Client: The target is the plasmid stabilization protein ParE from Pseudomonadota: MTETSWRIRLGAEAERDFLRILQYTAETFGPRQTAIYKATLMDALAELTQGPNVAGSRARDEILPGVRTLHLARRGRRGRHFIMYRAAEGKVVEVLRILHDAMDLARHIPPDIG

The starting binder is this nanobody, numbered sequentially: DVQLVESGGGLVQPGGSLRLSCAASGFLFSIYAMGWFRQAPGKEREFIGAISRNGGSTYYAVSEKGRFTISRDNSKNTLYLQMNSLRPEDTAVYYCAADFGFSLRLRREYVDYWGQGTLVTVSS

Predicted complex (target, then binder):
Amino acid sequence: MTETSWRIRLGAEAERDFLRILQYTAETFGPRQTAIYKATLMDALAELTQGPNVAGSRARDEILPGVRTLHLARRGRRGRHFIMYRAAEGKVVEVLRILHDAMDLARHIPPDIG
Amino acid sequence: DVQLVESGGGLVQPGGSLRLSCAASGFLFSIYAMGWFRQAPGKEREFIGAISRNGGSTYYAVSEKGRFTISRDNSKNTLYLQMNSLRPEDTAVYYCAADFGFSLRLRREYVDYWGQGTLVTVSS
């Protein structure tokens, strides 16, 4: 089925997560690795325009009904982060957080998610 | 706080040119598609065009047909609109828009952040 693209909405917490990840990468590994990792993050976000149930995505209903995660380390890409998101009305993927894979996902759900 | 602040508006004669700027702060400018809209008195806000997050692709609404050029400078967090061959019907408030989506056909309803607007008046 050829689908109309889903829109990506980056929540305020997820945007801050993205910034912190890039800042850490720049401080630790320099500007070249920062550009590479930014591209990796953006490629994963771009895949979500196909909808919430992309290959490699996991349902995380045990944390909160409707929440899914997509790990950056897939299809030859390297990364240590999950994109945590949910489907919203109107073919929108709402990105809630971008968290390190060592984190307890349940403890990092934005407080305004119902 | 997110801010999009347009500048460069003003009075210009028909056939003239004008360059608008939009200064962005408070968000990760380089990961957003950026676009321009305009609103003439008594009309709905109208899409002009957009540019991809890395600046590699642009899309323009048919009504502007080659008179307007959108560019961006991610090192300065700034979006630009070059307008040439201006006509009285180009008179409007021009708005900067930030959109996280991956389509350059921006829709007013889905824009994430809006600027305050800058007035362009094209008159003799």

Consultant: All structures and binding effects here are computed, not measured.

Client: The first step changes binder leucine 28 to alanine in CDR1. Leu28 rests against target Phe18 and Leu19, and its backbone hydrogen-bonds to Glu15. True or false: this strengthens binding.

Consultant: False; predicted binding gets weaker. The variant has no reliable pose, but alanine is probably too short to cover that hydrophobic patch of helix.

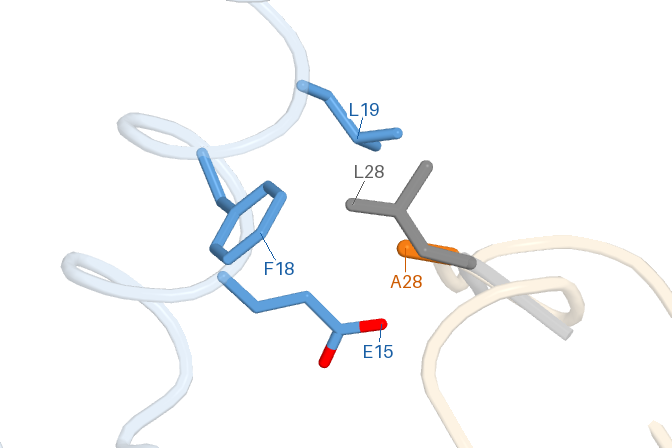
Leucine 28 to alanine, with the old side chain gray, the new one orange, and target Glu15, Phe18 and Leu19 blue. Here and below, any dashes link polar atoms that lie close in one sampled model; the text goes by what most predictions agree on, which may be fewer bonds.

Client: Binder Arg53 in CDR2 touches target Met42, while Phe102 in CDR3 contacts target Ile8, Met42, Leu45, Ala46 and Thr49. Does arginine 53 to methionine, with phenylalanine 102 to asparagine, make a better binder?

Consultant: No, a far worse one is predicted, with no dependable placement. A small polar amide likely suits that mostly nonpolar surface poorly, though the replacements cannot be judged separately.

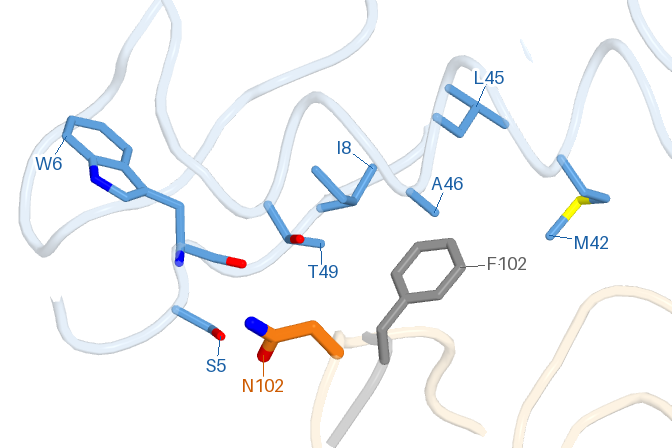
Phenylalanine 102 to asparagine, overlaid on the parent's pose, with target residues including Ile8, Met42 and Leu45.

Client: Binder Ile31 in CDR1 lies against target Phe18 and Met42. How would you characterise isoleucine 31 to leucine?

Consultant: Unfavourable: modelled binding suffers, and the pose is uncertain. Both residues are hydrophobic and equal in size, so the position of the branch may matter.

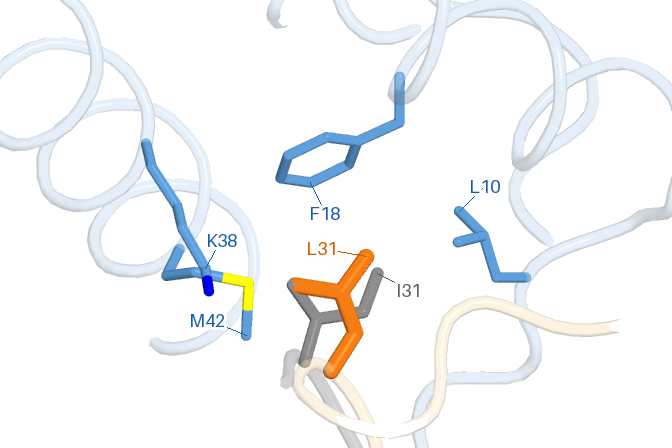
Isoleucine 31 to leucine, beside target Phe18, Lys38 and Met42.

Client: Binder Phe100 in CDR3 nestles among target Ile8, Leu10, Met42 and Leu45. Would phenylalanine 100 to glutamine be a gain or a loss?

Consultant: A large predicted loss. No convincing complex emerges, plausibly because a polar amide is a poor partner for the greasy side chains where strand meets helix.

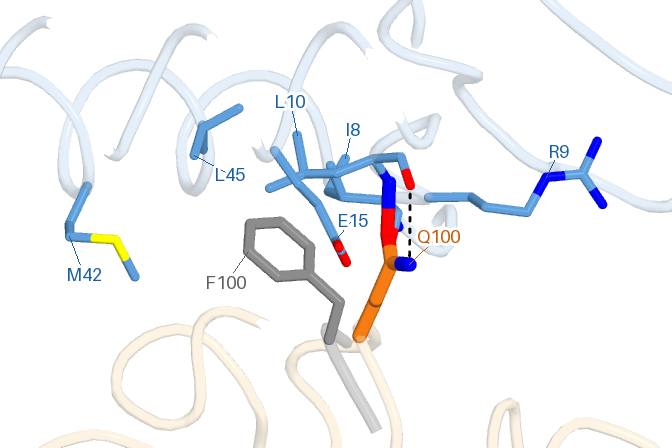
Phenylalanine 100 to glutamine, among target Ile8, Leu10, Met42 and Leu45.

Client: In CDR3, Gly101 grazes target Ile8, and Phe102 reaches from there to the Met42 helix. True or false: glycine 101 to methionine, with phenylalanine 102 to leucine, strengthens binding.

Consultant: False; computed binding weakens, and the new contacts are unclear. Leucine may cover less surface, or methionine may crowd the loop.

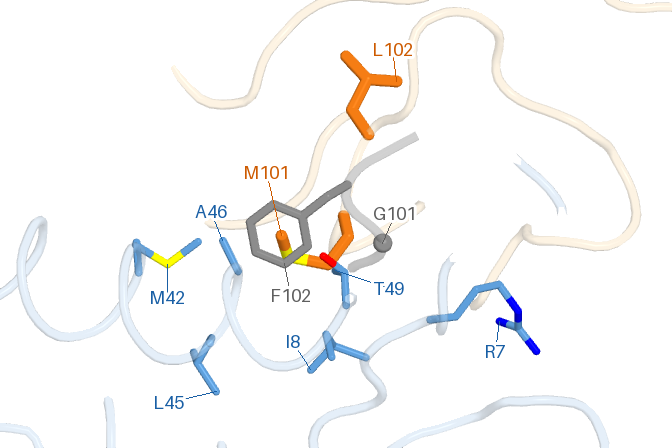
Glycine 101 to methionine and phenylalanine 102 to leucine, near target Ile8, Met42 and Leu45.

Client: Does phenylalanine 100 to tryptophan, at the ring touching target Ile8, Leu10, Met42 and Leu45, make a better binder?

Consultant: No, it is expected to be much worse, and it finds no trustworthy pose. Tryptophan is aromatic too, so the likely trouble is its bulk or shape.

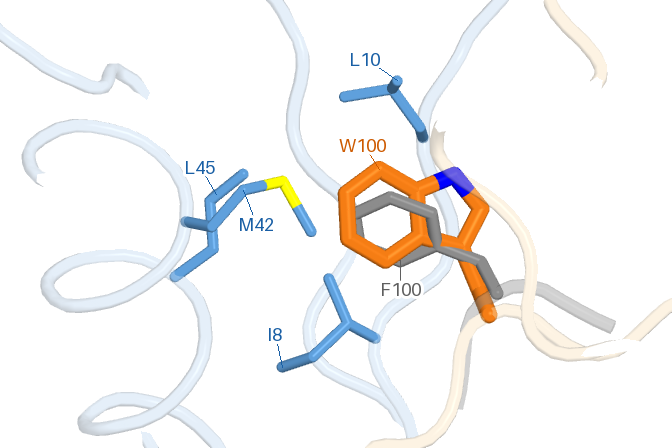
Phenylalanine 100 to tryptophan, with target Ile8, Leu10, Met42 and Leu45.

Client: Binder Ser103 in CDR3 has no lasting contact with the target. Characterise the effect of serine 103 to aspartate.

Consultant: Favourable: predicted binding improves, and Asp103 joins the parent sequence. It makes no consistent contact either, so the contacts do not explain the gain.

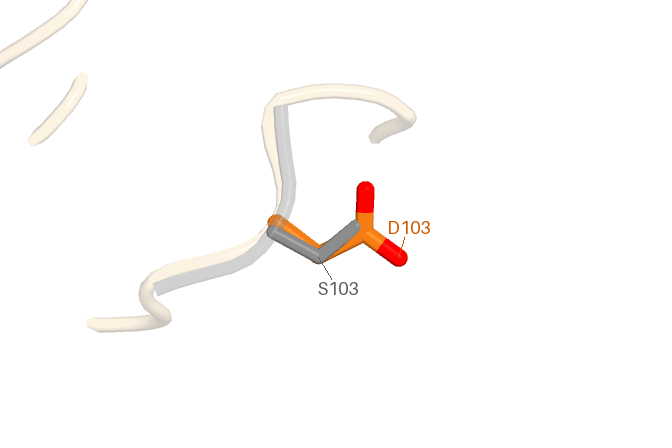
Serine 103 to aspartate, with no target residue close enough to draw.

Client: Binder Ser57 in CDR2 also lacks a regular target partner. Would serine 57 to lysine be a gain or a loss?

Consultant: Neither; computed binding is about the same, and the parent sequence keeps serine. Lysine gains no stable contact and probably faces solvent.

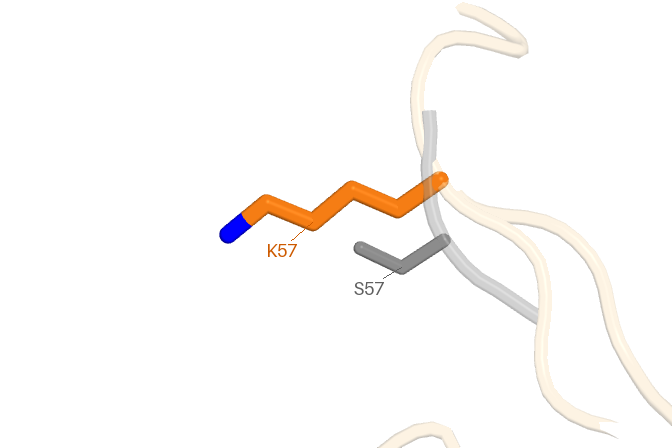
Serine 57 to lysine, with no target residue in range.

Client: Binder Ile31 meets target Phe18 and Met42, and Tyr110 in CDR3 leans on target Arg7. True or false: isoleucine 31 to tryptophan, with tyrosine 110 to aspartate, strengthens binding.

Consultant: False; modelled binding falls sharply, leaving no clear pose. Tryptophan may overfill its site, and aspartate, despite complementing arginine's charge, offers no ring to lie against it. Either could be responsible.

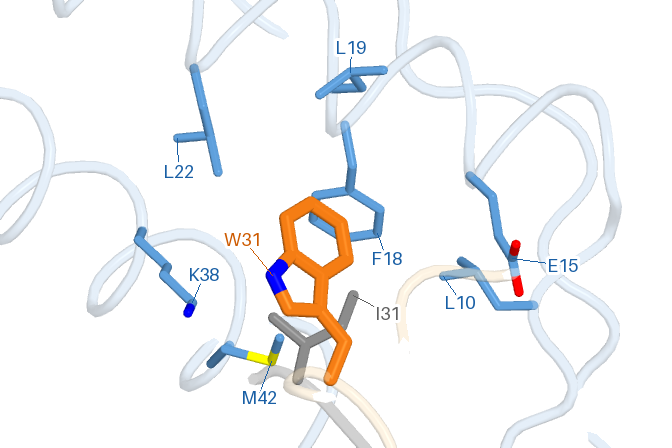
Isoleucine 31 to tryptophan, with target residues including Phe18, Lys38 and Met42.

Client: Tyr32 in CDR1 touches and hydrogen-bonds to target Glu15, while binder Phe102 lies along the target's Met42 helix. Does tyrosine 32 to phenylalanine, with phenylalanine 102 to leucine, improve the binder?

Consultant: No, it is predicted to be far worse, with its placement unresolved. Removing the hydroxyl presumably costs the Glu15 bond, but the leucine may contribute too.

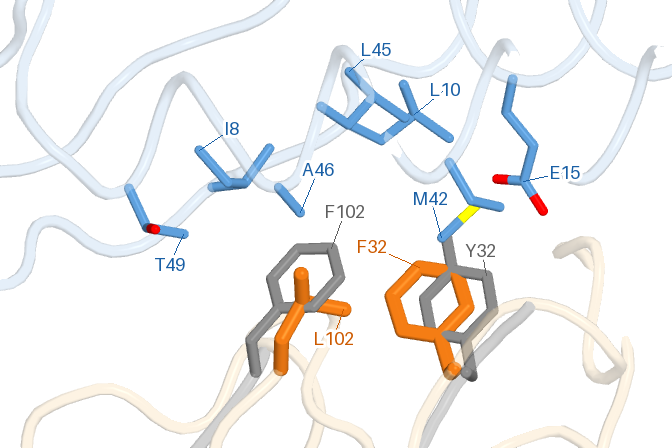
Tyrosine 32 to phenylalanine and phenylalanine 102 to leucine, with target Glu15, Met42 and Leu45.

Client: Binder Asp99 in CDR3 forms a salt bridge with target Arg7 in the starting design, but in the parent sequence neither it nor Gly101 holds a steady contact. How would you characterise aspartate 99 to glutamate with glycine 101 to threonine?

Consultant: Strongly favourable: predicted binding improves greatly, and both replacements enter the parent sequence. Neither engages the target consistently, and binder Phe102 loses contact with target Ile8, so the contacts offer no explanation. Replacing glycine might stiffen the loop, but the credit belongs to the pair.

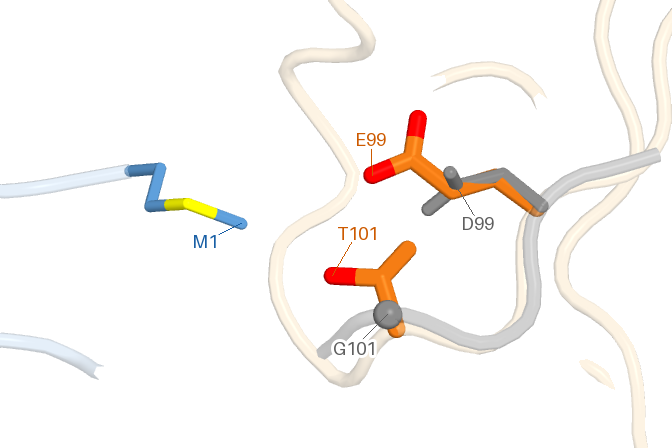
Aspartate 99 to glutamate and glycine 101 to threonine, with target Met1.

Client: Binder Leu28 now touches target Glu15, Phe18 and Leu19, and both its backbone and binder Tyr32 hydrogen-bond to that glutamate. Would leucine 28 to arginine, with tyrosine 32 to phenylalanine, be a gain or a loss?

Consultant: A heavy computed loss, without a credible pose. The step puts charge by a hydrophobic patch and removes a hydrogen-bond donor, and either might hurt.

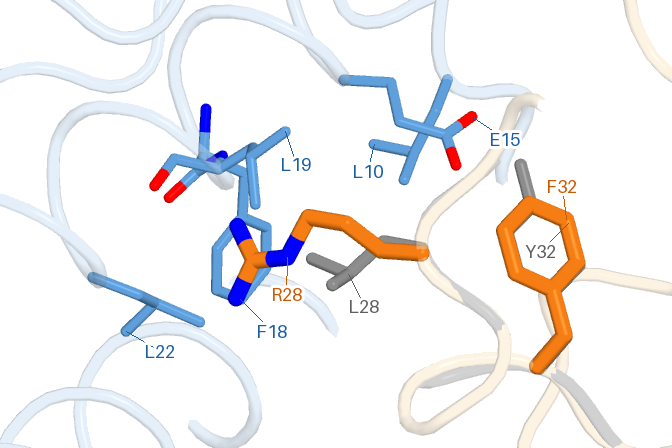
Leucine 28 to arginine and tyrosine 32 to phenylalanine, overlaid on the parent's pose, near target Glu15, Phe18 and Leu19.

Client: Take binder Tyr32 alone, resting on target Glu15 and hydrogen-bonding to it. True or false: tyrosine 32 to asparagine strengthens binding.

Consultant: False; binding is predicted to be much weaker. Asn32 only brushes Glu15, and the hydrogen bond is gone. Asparagine can donate such a bond, but apparently lacks the reach.

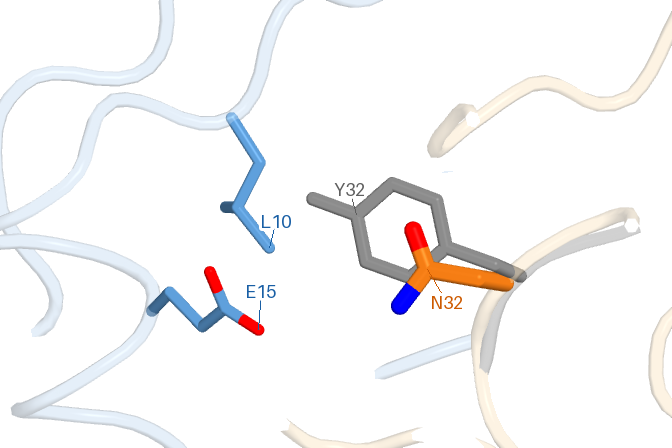
Tyrosine 32 to asparagine, beside target Leu10 and Glu15.

Client: Binder Ser30 in CDR1 hydrogen-bonds to target Lys38. Does serine 30 to tryptophan make a better binder?

Consultant: No, a far worse one in the predictions. Trp30 presses against target Phe18, Leu22 and Lys38, but the hydrogen bond disappears and binder Tyr32 loses its packing against target Glu15. The added bulk seems to disturb more than it contributes.

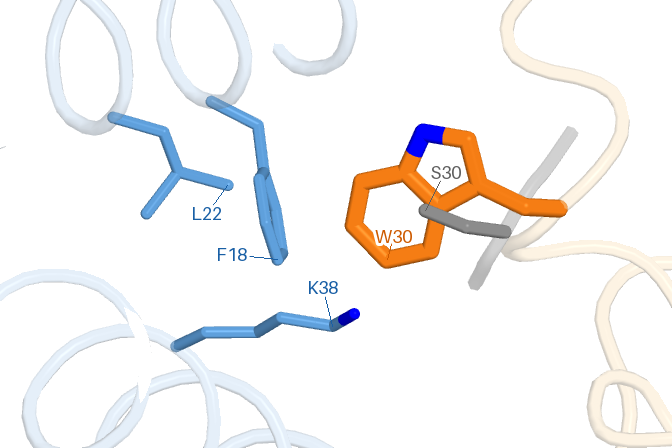
Serine 30 to tryptophan, with target Phe18, Leu22 and Lys38.

Client: Binder Phe100 still contacts target Ile8, Leu10, Met42 and Leu45. Characterise phenylalanine 100 to methionine.

Consultant: Unfavourable: computed binding suffers. Met100 retains only target Ile8, suggesting that a slim, flexible chain cannot bridge strand and helix as the ring does.

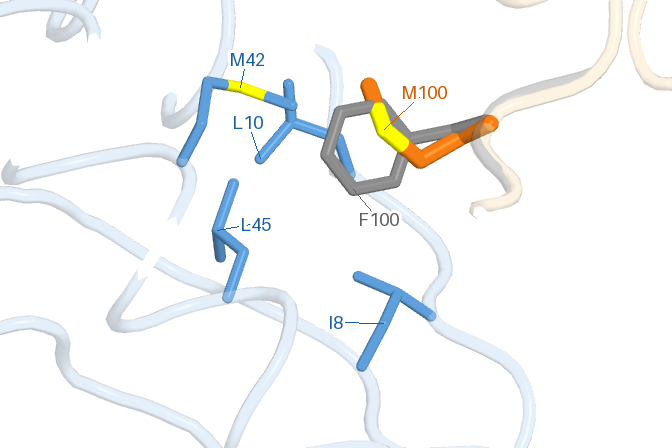
Phenylalanine 100 to methionine, among target Ile8, Leu10, Met42 and Leu45.

Client: In the current parent sequence, Ile31 still sits against target Phe18 and Met42. Would isoleucine 31 to leucine be a gain or a loss here?

Consultant: A large modelled loss, again with no settled pose. The CDR3 replacements do not rescue leucine, which supports the idea that this site selects for shape.

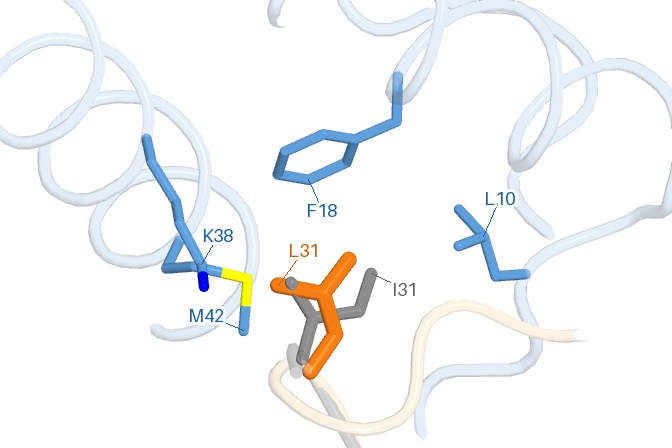
Isoleucine 31 to leucine, near target Leu10, Phe18, Lys38 and Met42.

Client: Binder Thr101 has no persistent target contact, and Tyr110 lies against target Arg7. True or false: threonine 101 to tyrosine, with tyrosine 110 to valine, strengthens binding.

Consultant: False; expected binding drops steeply, and the binder cannot be placed reliably. Valine may fall short of Arg7, or a ring at 101 may distort the loop; this step cannot distinguish them.

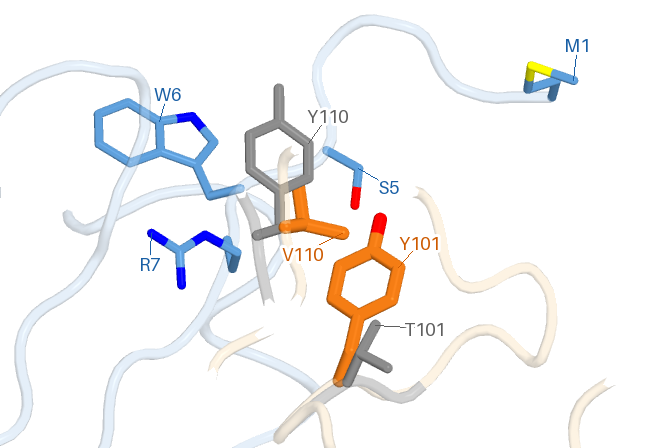
Threonine 101 to tyrosine and tyrosine 110 to valine, with target Met1, Ser5, Trp6 and Arg7.

Client: Binder Leu28 covers target Glu15, Phe18 and Leu19, with its backbone bonded to Glu15. Does leucine 28 to alanine improve this parent sequence?

Consultant: No, predicted binding is worse. Ala28 keeps the backbone bond and the Leu19 contact but stops packing against Glu15 and Phe18, so leucine's reach is probably what counts.

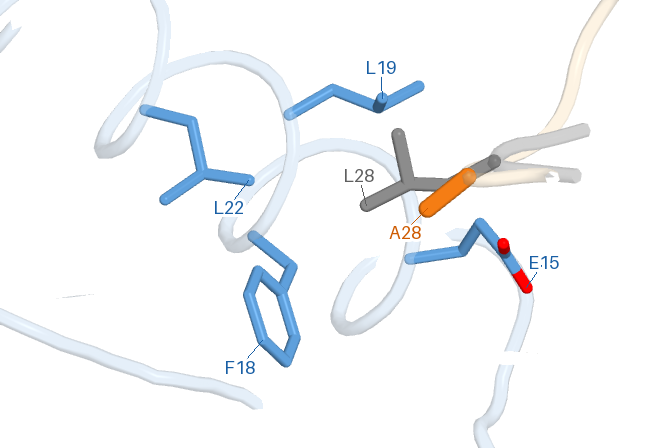
Leucine 28 to alanine, beside target Glu15, Phe18, Leu19 and Leu22.

Client: Binder Arg53 touches target Met42. How would you characterise arginine 53 to tyrosine?

Consultant: Favourable: modelled binding improves, and the replacement is kept. Tyr53 contacts target Lys38 as well as Met42, and binder Ile31 also reaches Lys38, although binder Phe102 loses target Thr49. A neutral ring plausibly suits the lysine's hydrocarbon stem while removing repulsion between positive charges.

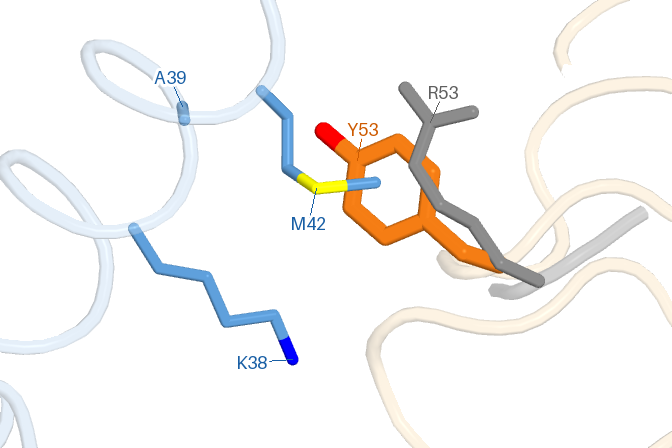
Arginine 53 to tyrosine, with target Lys38, Ala39 and Met42.

Client: Which variant ranks highest overall?

Consultant: The one combining Tyr53, Glu99, Thr101 and Asp103, predicted to bind far better than the start: DVQLVESGGGLVQPGGSLRLSCAASGFLFSIYAMGWFRQAPGKEREFIGAISYNGGSTYYAVSEKGRFTISRDNSKNTLYLQMNSLRPEDTAVYYCAAEFTFDLRLRREYVDYWGQGTLVTVSS

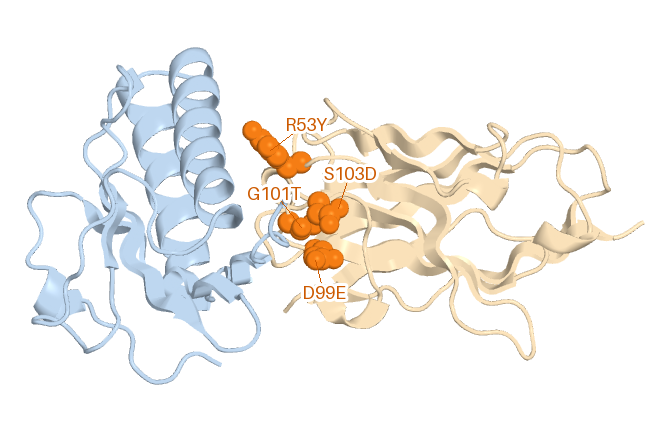
The whole final complex, with the target pale blue, the binder pale orange, and side chains that differ from the start as orange spheres.

Client: What does this target want from a binder?

Consultant: The predictions favour closely fitted hydrophobic side chains flanked by hydrogen bonds. In CDR3, Phe100 spans target Ile8, Leu10, Met42 and Leu45, and outperforms polar, larger and more flexible replacements. Binder Phe102 covers target Met42, Leu45 and Ala46, and binder Tyr110 meets target Arg7, though both are replaced only in paired steps, so their individual importance is less certain.

In CDR1, they favour Leu28 against target Phe18 and Leu19, beta-branched Ile31 against target Phe18, Lys38 and Met42, a long donor like Tyr32 for target Glu15, and small, polar Ser30 for target Lys38. In CDR2, tyrosine is preferred to arginine at 53. Binder Asp103 and the pair of Glu99 and Thr101 improve predicted binding without steady contacts, so nearby loop positions deserve attention too.

They argue against shortening binder residues 28 or 32, adding tryptophan's bulk at 30 or 100, moving the branch at 31, or giving up the ring at 100.